# A helical minibinder against a dolichol-phosphate mannosyltransferase

An arginine on one of the target's loops sat between a like charge and an opposite one, facing both a lysine and an aspartate of the starting binder. The target was a dolichol-phosphate mannosyltransferase from a lipid-linked oligosaccharide synthesis cluster, and the binder was a 73-residue miniprotein that met it with two helices. All structures and outcomes here were computed, and none was measured.

Target sequence: MLSDSPTTAPQAEQPRFGPREACVVIPMHNEATVIASVVAGLRPHFSTIVCVDDGSTDGSDRVARAAGATVLRHAINLGQGASLQTGISYAVRHTATDLVVTFDADGQHDALDAVRMVERARRGDVDVVLGSRFLDGGGLSVPASRRRLLKGAVGFTRLTTGLPVTDTHNGLRVLTSAAAAELQLHTRGMGHASELLDQVAANRWRVCEVPVTIAYTEYSRAKGQSSLNAVNILFDLMLQRLYPVR

Starting binder: MSEEEKLKKVKELKKERKELQEEVNRLLTELADVEAKGGELSEKKAFELQANIKQKLNAIDSIEEEMIDIILS

Modelled complex:
């Protein structure tokens, strides 16, 4: 008599990346309506998913935890940069991970892009992998006017830093645990996106880019993330070039 | 204020901001350690850390506003 037991669970029960291979860090604030699907999309690929709940009032922490994420909590809103720093510090100090993946909570990132970026980082010849909307095969959902503004900022950054990067404002990144341990993010204000690039240059970190898709969803459109980010980028670049602190 | 004076003041403010940001990052690392440990005493410590962090973030916000005012003046 052969066993009547149900078949073994699908391949999704064994995520592609175990706890020593990659840890995903997701900052969130009032993302209850989307965070479950974001975590569900990541779980087939990543066994360790850490959400940092930054003073949410809509039950985001409950939803993320129910979806299978470890949830770290800020009782008050400290900002996205602070949330990333808390999550990165946790990943580096309290998990055995070799790689830290930053991933936004708003549903714009594709989990398979994160998989490709982790695979790239695992070659061992880079410290940072950046997602780029502007490489061949990426980025087509961005409105044309915003794309031109972002490309202008990328061109200015390449001229002023010398770094060969094409997308400076994508929140999807992979860092080695060593690079993540040294990273100091600004927790607020206009400069946290370009701050990573400055630290890559200062620490002489090896960086590469992988093409990614950014979905310009109804949710992200409703949040009004328009040309204000570009103004903040230009202001931060101007501030860093005119008034260096180093 | 002359352009030279503006440059000097903004440079001083950027240095102060950097020092505050480094302290905030140290406190956020401590918060992550406390969150990993858990428990009732950890909850009290986590709240105290967050109040301290918030105060320093507010100081950073004030510095950024001052720098913007100087640059645009």
């Amino acid at each position: 008599m052969l066993s009547d037991s149900p078949t073994t669970a699908p391949q999704a029960e064994q995520p592609r990346f175990g706890p020593r291979e990659a840890c995903v860090v997701i900052p969130m604030h009032n993302e209850a309506t989307v965070i479950a699907s974001v975590v569900a999309g990541l779980r087939p690929h990543f066994s360790t998913i850490v959400c940092v709940d930054d003073g949410s009032t809509d039950g985001s922490d409950r939803v993320a935890r129910a979806a299978g994420a470890t949830v770290l909590r800020h009782a008050i809103n400290l900002g996205q940069g602070a949330s990333l720093q808390t999550g990165i510090s946790y990943a580096v100090r309290h998990t055995a991970t070799d790689l830290v993946v930053t991933f936004d909570a708003d549903g714009q990132h594709d989990a398979l892009d994160a998989v490709r970026m982790v695979e790239r980082a695992r070659r061992g010849d880079v410290d940072v992998v950046l997602g780029s909307r502007f490489l061949d095969g990426g980025g087509l959902s961005v409105p044309a006017s915003r794309r031109r503004l972002l490309k202008g900022a990328v061109g200015f950054t390449r001229l002023t830093t010398g770094l060969p990067v094409t997308d400076t404002h994508n929140g999807l990144r992979v860092l080695t645990s060593a690079a993540a341990a040294e990273l100091q993010l600004h927790t607020r204000g206009m400069g946290h996106a370009s701050e990573l690039l400055d630290q890559v240059a200062a620490n002489r970190w090896r960086v590469c880019e992988v093409p990614v898709t950014i979905a310009y969803t109804e949710y992200s459109r409703a949040k009004g993330q328009s040309s204000l980010n570009a103004v903040n980028i230009l202001f931060d670049l101007m501030l860093q070039r005119l008034y260096p602190v180093r | 204020m002359s352009e030279e004076e503006k440059l000097k003041k903004v440079k001083e403010l950027k240095k102060e901001r950097k020092e505050l940001q480094e302290e905030v990052n140290r406190l956020l690392t401590e918060l992550a350690d406390v969150e990993a440990k858990g428990g009732e005493l950890s909850e009290k410590k986590a709240f105290e850390l967050q109040a301290n962090i918030k105060q320093k973030l507010n100081a950073i916000d004030s510095i950024e506003e001052e720098m913007i005012d100087i640059i645009l003046s």

That arginine was target R188, which formed a salt bridge with binder D61 and lay near binder K54. The binder's first helix ran from target Y243 past H186 and Q85 to R93 and H94. Its second helix covered the target's H74 to L78 stretch and reached F235 and L239. Each variant was made from, and compared with, the best design so far, called the parent sequence.

## The first helix and its neighbors

K14G+D33S+A36S+Q50A was predicted to reduce affinity sharply relative to the parent sequence, and no reliable bound arrangement emerged. Binder K14 had hydrogen-bonded to the backbone of target L239 and Y243, and binder Q50 to that of A75 and I76. Binder D33 had paired with target R93 and H94, while A36 lay against Y90 and H94. Glycine and alanine cannot make side-chain hydrogen bonds, and serine has no charge, so several polar anchors probably went at once.

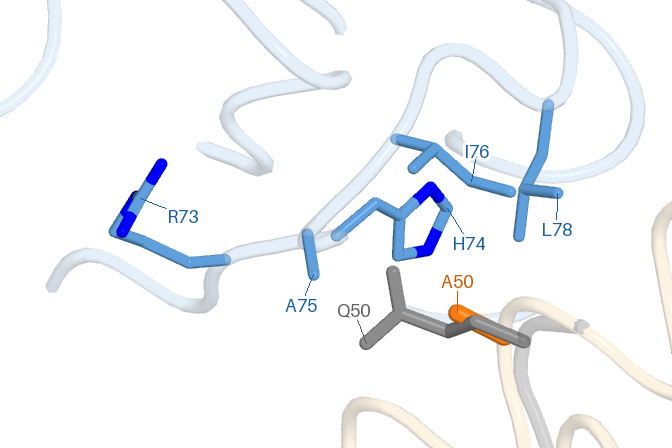
Binder Q50A beside target H74, A75, I76 and L78, with the old side chain in gray, the new one in orange and target residues in blue. Throughout, dashed lines are the polar contacts of just the one model drawn; the text goes by what most predictions agree on, which may be fewer bonds.

I'd call Q21L+L28H+A32I+N58E a loser for predicted binding. Binder L21 gave up the glutamine's hydrogen bonds to the backbone of target L185 and T187. H28 gained a bond to target T86, but I32 kept only T86 and lost S89 and Y90, while E58 stayed marginal to R188. Binder V24 and N25 picked up target H186, but the bonds from binder T29 to target S89 and from D33 to H94 disappeared. The bulkier residue 32 may have displaced the helix.

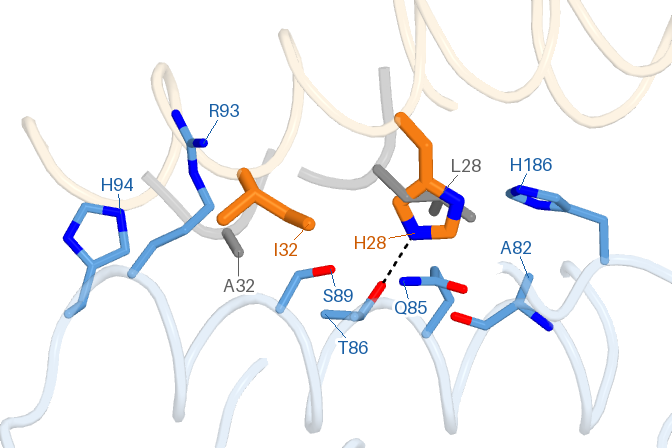
Binder L28H and A32I with target A82, Q85, T86, S89 and H186.

For E35M, the computed result was a gain in binding over the parent sequence. The glutamate had only grazed target L72 and R73, whereas methionine settled against L72 and H74. A flexible nonpolar chain likely suited this strand surface better than a carboxylate. As the only edit, M35 earned the credit and was carried forward.

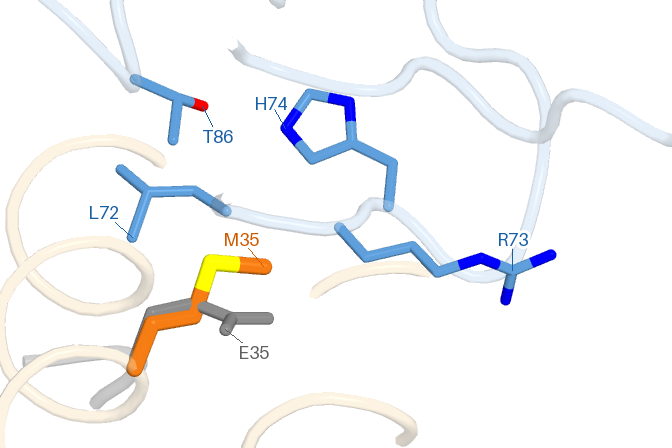
Binder E35M beside target L72, R73 and H74.

With Q21Y+N25T+L28Y+L57Y, predicted binding weakened greatly, and the binder could not be placed with confidence. Binder Q21 had rested against target H186, N25 against Q184, L28 against A82 and Q85, and L57 against L78 and R188. Three new tyrosines may have overcrowded the middle of the interface.

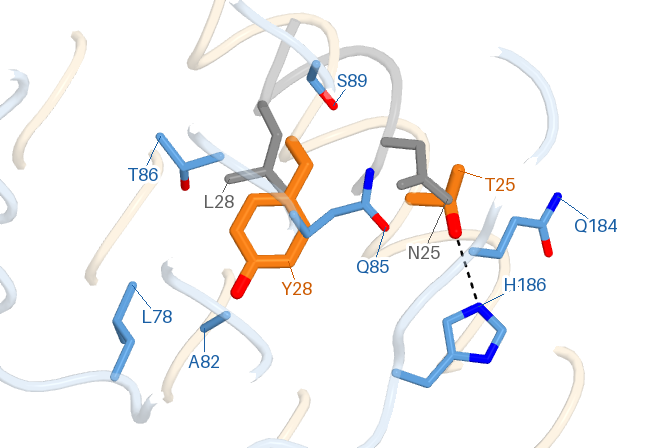
Binder L28Y and N25T with target A82, Q85, Q184 and H186.

## The Q85 and Q184 surface

The E22D+N25Y+I68R+I71F variant probably bound more strongly, according to the prediction. Binder Y25 kept the asparagine's contact with target Q184, extended to Q85 and hydrogen-bonded to the backbone of A181. F71 reached target L242, where the isoleucine had held no lasting contact in this parent. D22 remained peripheral, R68 lost the isoleucine's contact with target M190, and binder T29 lost its bond to S89. The two aromatic rings plausibly supplied the gain, though neither was tested alone. All four edits were kept.

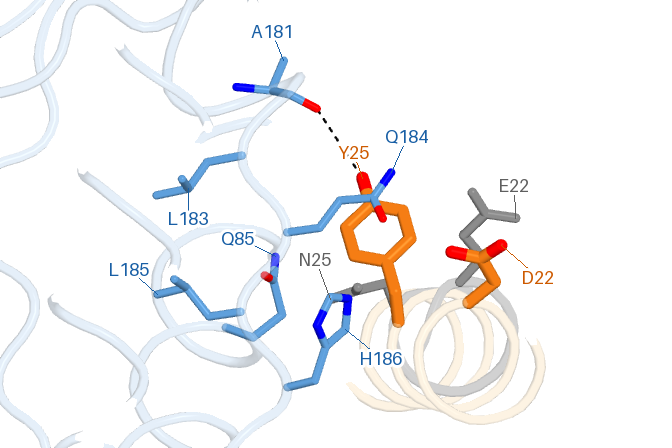
Binder N25Y and E22D near target Q85, A181 and Q184.

Y25H+D33E+L57N+R68I was predicted to reduce affinity severely, leaving no trustworthy model of the complex. Histidine lacked the reach of binder Y25 toward target A181, and glutamate lengthened the side chain that had paired with R93 and H94. Asparagine replaced the leucine lying against target L78 and R188. Binder R68 had held no stable contact, so the other three edits were the likelier causes.

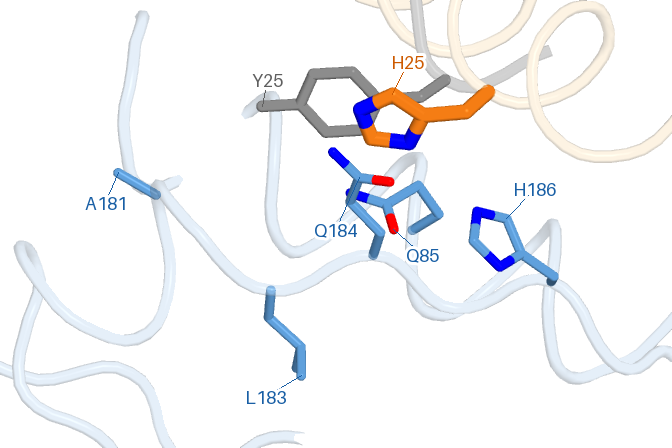
Binder Y25H near target Q85, A181 and Q184.

## Around L78, R188 and the adjoining helix

I'd call T29V+K45I+L57Q+E64S a winner for predicted binding. Binder Q57 traded the leucine's nonpolar contact with target L78 for a hydrogen bond to its backbone, and it both touched and hydrogen-bonded to R188. V29 met target R93 as threonine had, I45 stayed off the target, and S64 only brushed D236. The glutamine amide, able to donate and accept, was the most plausible source of the gain, although it was not isolated.

All four edits were carried forward. In this new parent sequence, binder N58 also bonded to target R188, and F71 lay against F235, M238 and L239. Binder R68 now touched target N232 and F235 and formed a salt bridge with D236.

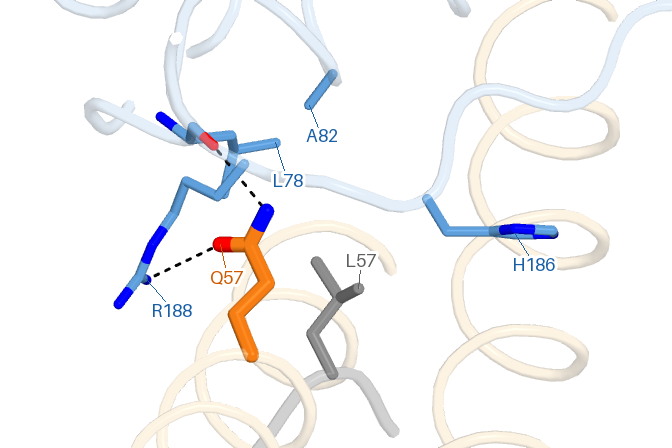
Binder L57Q beside target L78 and R188.

For A32D+Q57L+D61R+R68K, the computed result was a large loss in binding, with no dependable placement. Binder D32 put a charge where alanine had fitted against target S89 and Y90. L57 could not make the glutamine's side-chain bonds, and R61 replaced the acidic partner of target R188 with a like charge. K68 kept a positive charge for target D236, making it the mildest change chemically.

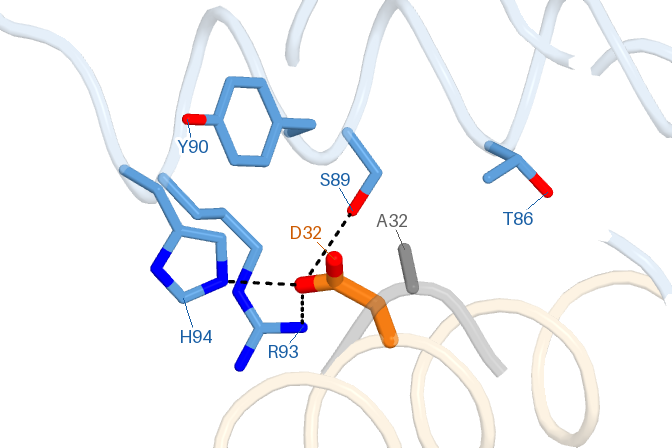
Binder A32D with target S89, Y90 and R93.

With Y25N+N58D+R68V+F71I, modelled binding weakened markedly. Binder N25 lost target Q85 but bonded to H186. V68 kept F235 while losing N232 and the D236 salt bridge, and I71 exchanged F235 and M238 for Y243, retaining L239. Binder M35 also slipped from target L72, and K54 lost its bond to the N77 backbone. D58 formed a salt bridge with target R188, but that did not rescue the variant.

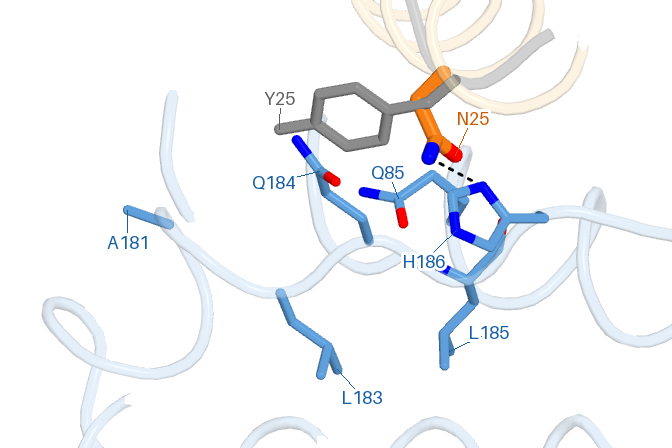
Binder Y25N near target Q85, Q184 and H186.

The L28A+A36L+Q50E+I53V variant probably bound far less strongly, and the prediction gave no credible complex. Binder A28 and V53 shortened side chains that had covered target A82, Q85 and L78, while L36 added bulk against Y90 and H94. E50 lacked the amide donor that had likely supplied the bond to the target's A75 backbone.

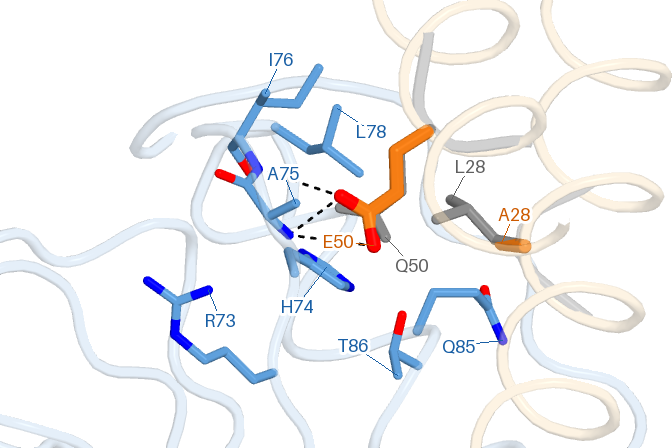
Binder Q50E and L28A with target H74, A75, I76, L78 and Q85.

K11F+E19N+A32K+Q57M was predicted to reduce affinity steeply, again without a reliable bound arrangement. Binder K11 and E19 had made no lasting target contact, so suspicion fell on the other two edits. Lysine was long and charged for the alanine's place against target S89 and Y90, and methionine could not reproduce the hydrogen bonding of binder Q57.

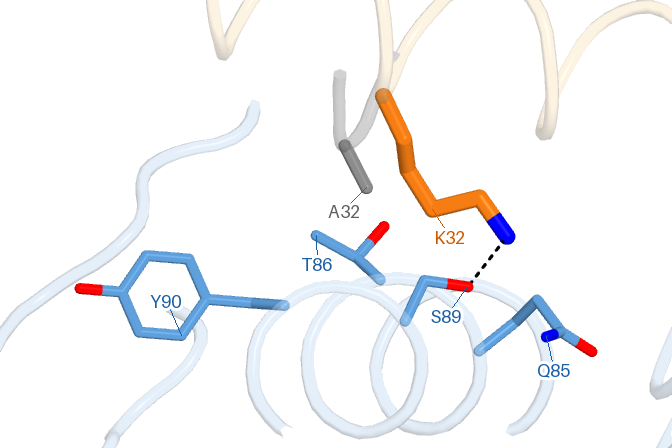
Binder A32K with target T86, S89 and Y90.

I'd call Y25H+A36V+Q57R+D61Y a heavy loser for predicted binding. Binder R57 retained the bond to the L78 backbone but brought a positive charge close to target R188, just as Y61 gave up the salt bridge there. H25 lost target Q85, while V36 kept Y90 and H94. Elsewhere, binder A32 lost target Y90, M35 moved from H74 to R73, and K54 lost its N77 bond. Uncompensated positive charge around R188 was a likely contributor.

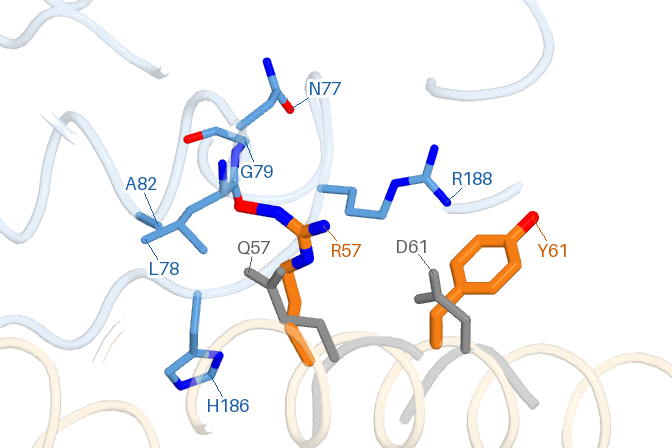
Binder Q57R and D61Y around target L78 and R188.

For L7S+E19Q+Y25L+Q57A, the computed result was a large loss in binding. Binder S7 still touched target Y243, L25 still met Q85 and Q184, and Q19 stayed clear of the target. A57 touched target R188 but made neither of the glutamine's hydrogen bonds. Binder N58 also lost its R188 bond, and Q50 lost L78. New contacts from binder D22 to target H186 and from M35 to R73 apparently could not offset this loosening.

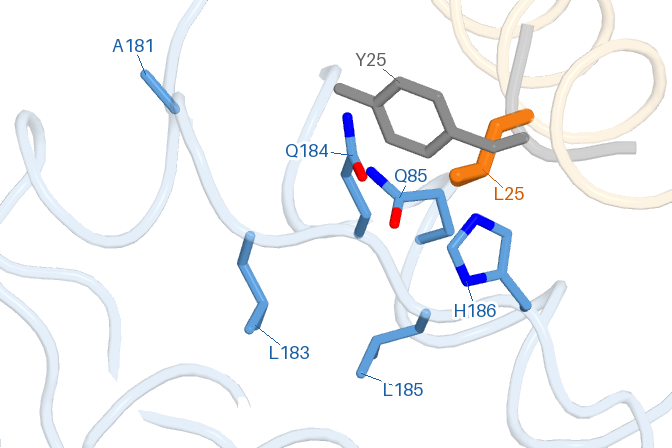
Binder Y25L near target Q85 and Q184.

## The target's C-terminal region and the R188 loop

With L72S, predicted binding held roughly steady. Binder L72 had leaned on target F235, and serine made no lasting contact. That contact seemed dispensable, perhaps because binder R68 and F71 also covered the ring. The parent sequence kept its leucine.

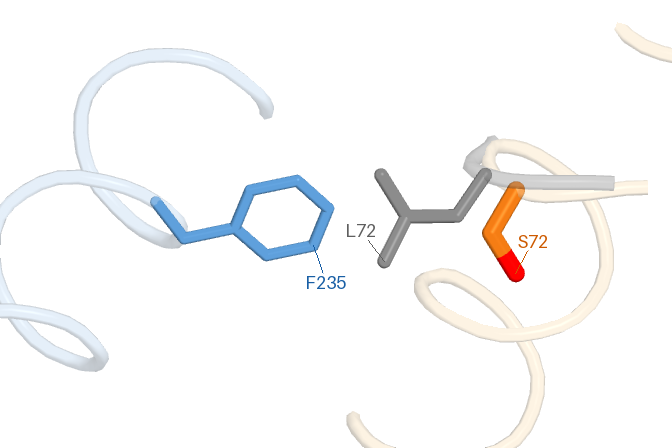
Binder L72S beside target F235.

The R17V+D33G+Q57F+R68M variant probably bound much less strongly, by the prediction. Binder G33 lost both the R93 salt bridge and the H94 hydrogen bond, and M68 kept target F235 but lost N232 and D236. F57 spread across target A82, T187 and R188, with a backbone-mediated bond to R188, but lost the bond to L78. V17 gave up only faint contacts. The added nonpolar surface apparently did not make up for the lost polar pairs.

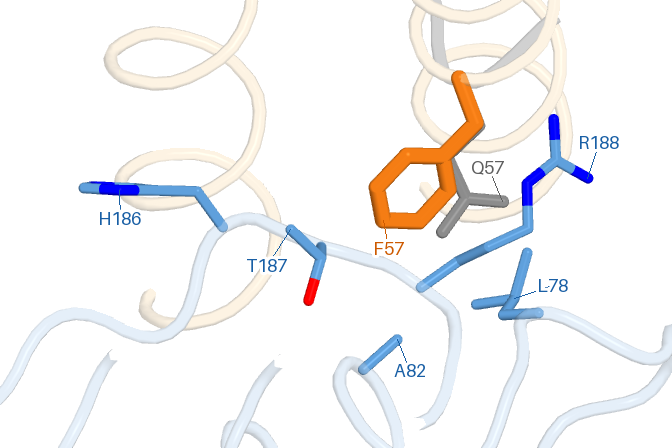
Binder Q57F with target L78, A82, T187 and R188.

V10L was predicted to leave affinity about the same. Binder V10 had touched target Y243, whereas leucine held no stable contact. Binder L7 and K14 also met that tyrosine, which may explain the tolerance. The edit was not kept.

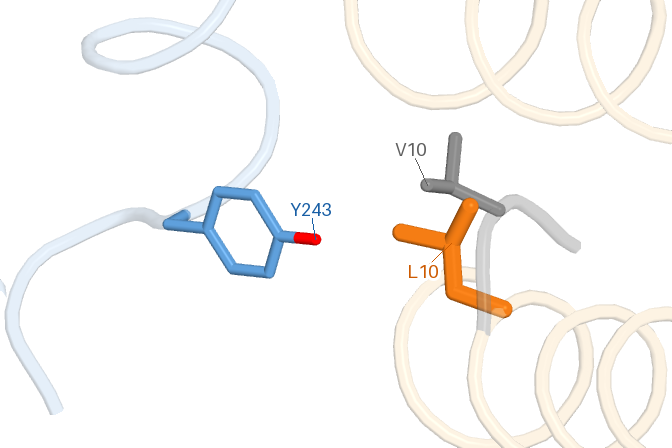
Binder V10L beside target Y243.

## What the target favored

The best design was E22D+N25Y+T29V+E35M+K45I+L57Q+E64S+I68R+I71F. It was predicted to bind far better than the starting binder, with a confidently modelled interface.

Final binder: MSEEEKLKKVKELKKERKELQDEVYRLLVELADVMAKGGELSEKIAFELQANIKQKQNAIDSISEEMRDIFLS

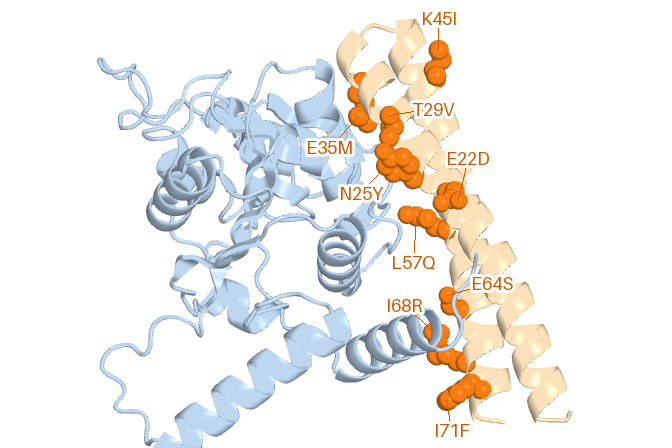
The whole final complex, with the target in pale blue, the binder in pale orange and side chains that differ from the start as orange spheres.

The predictions favored polar partners around target R188: glutamine at binder 57, which also reached the L78 backbone, with N58 and an acidic D61 alongside. The best design also held binder K14, Q50 and K54 against target backbone, D33 against R93 and H94, and R68 against D236.

Among nonpolar and aromatic contacts, methionine at binder 35, against target L72 and H74, was the one gain traced to a single edit. The predictions also favored tyrosine at 25 over target Q85 and Q184, and phenylalanine at 71 against F235, M238 and L239. Binder L28 and I53 covered target A82 and L78, and small alanines at 32 and 36 fitted against Y90. Binder positions 10 and 72 each tolerated a substitution.

The predictions argued against bulk or charge at binder 32, added positive charge near target R188, removal of the acids at 33 and 61, and replacement of Y25 or Q57. These cautions came from variants with several edits, so the weight of each position remained an inference.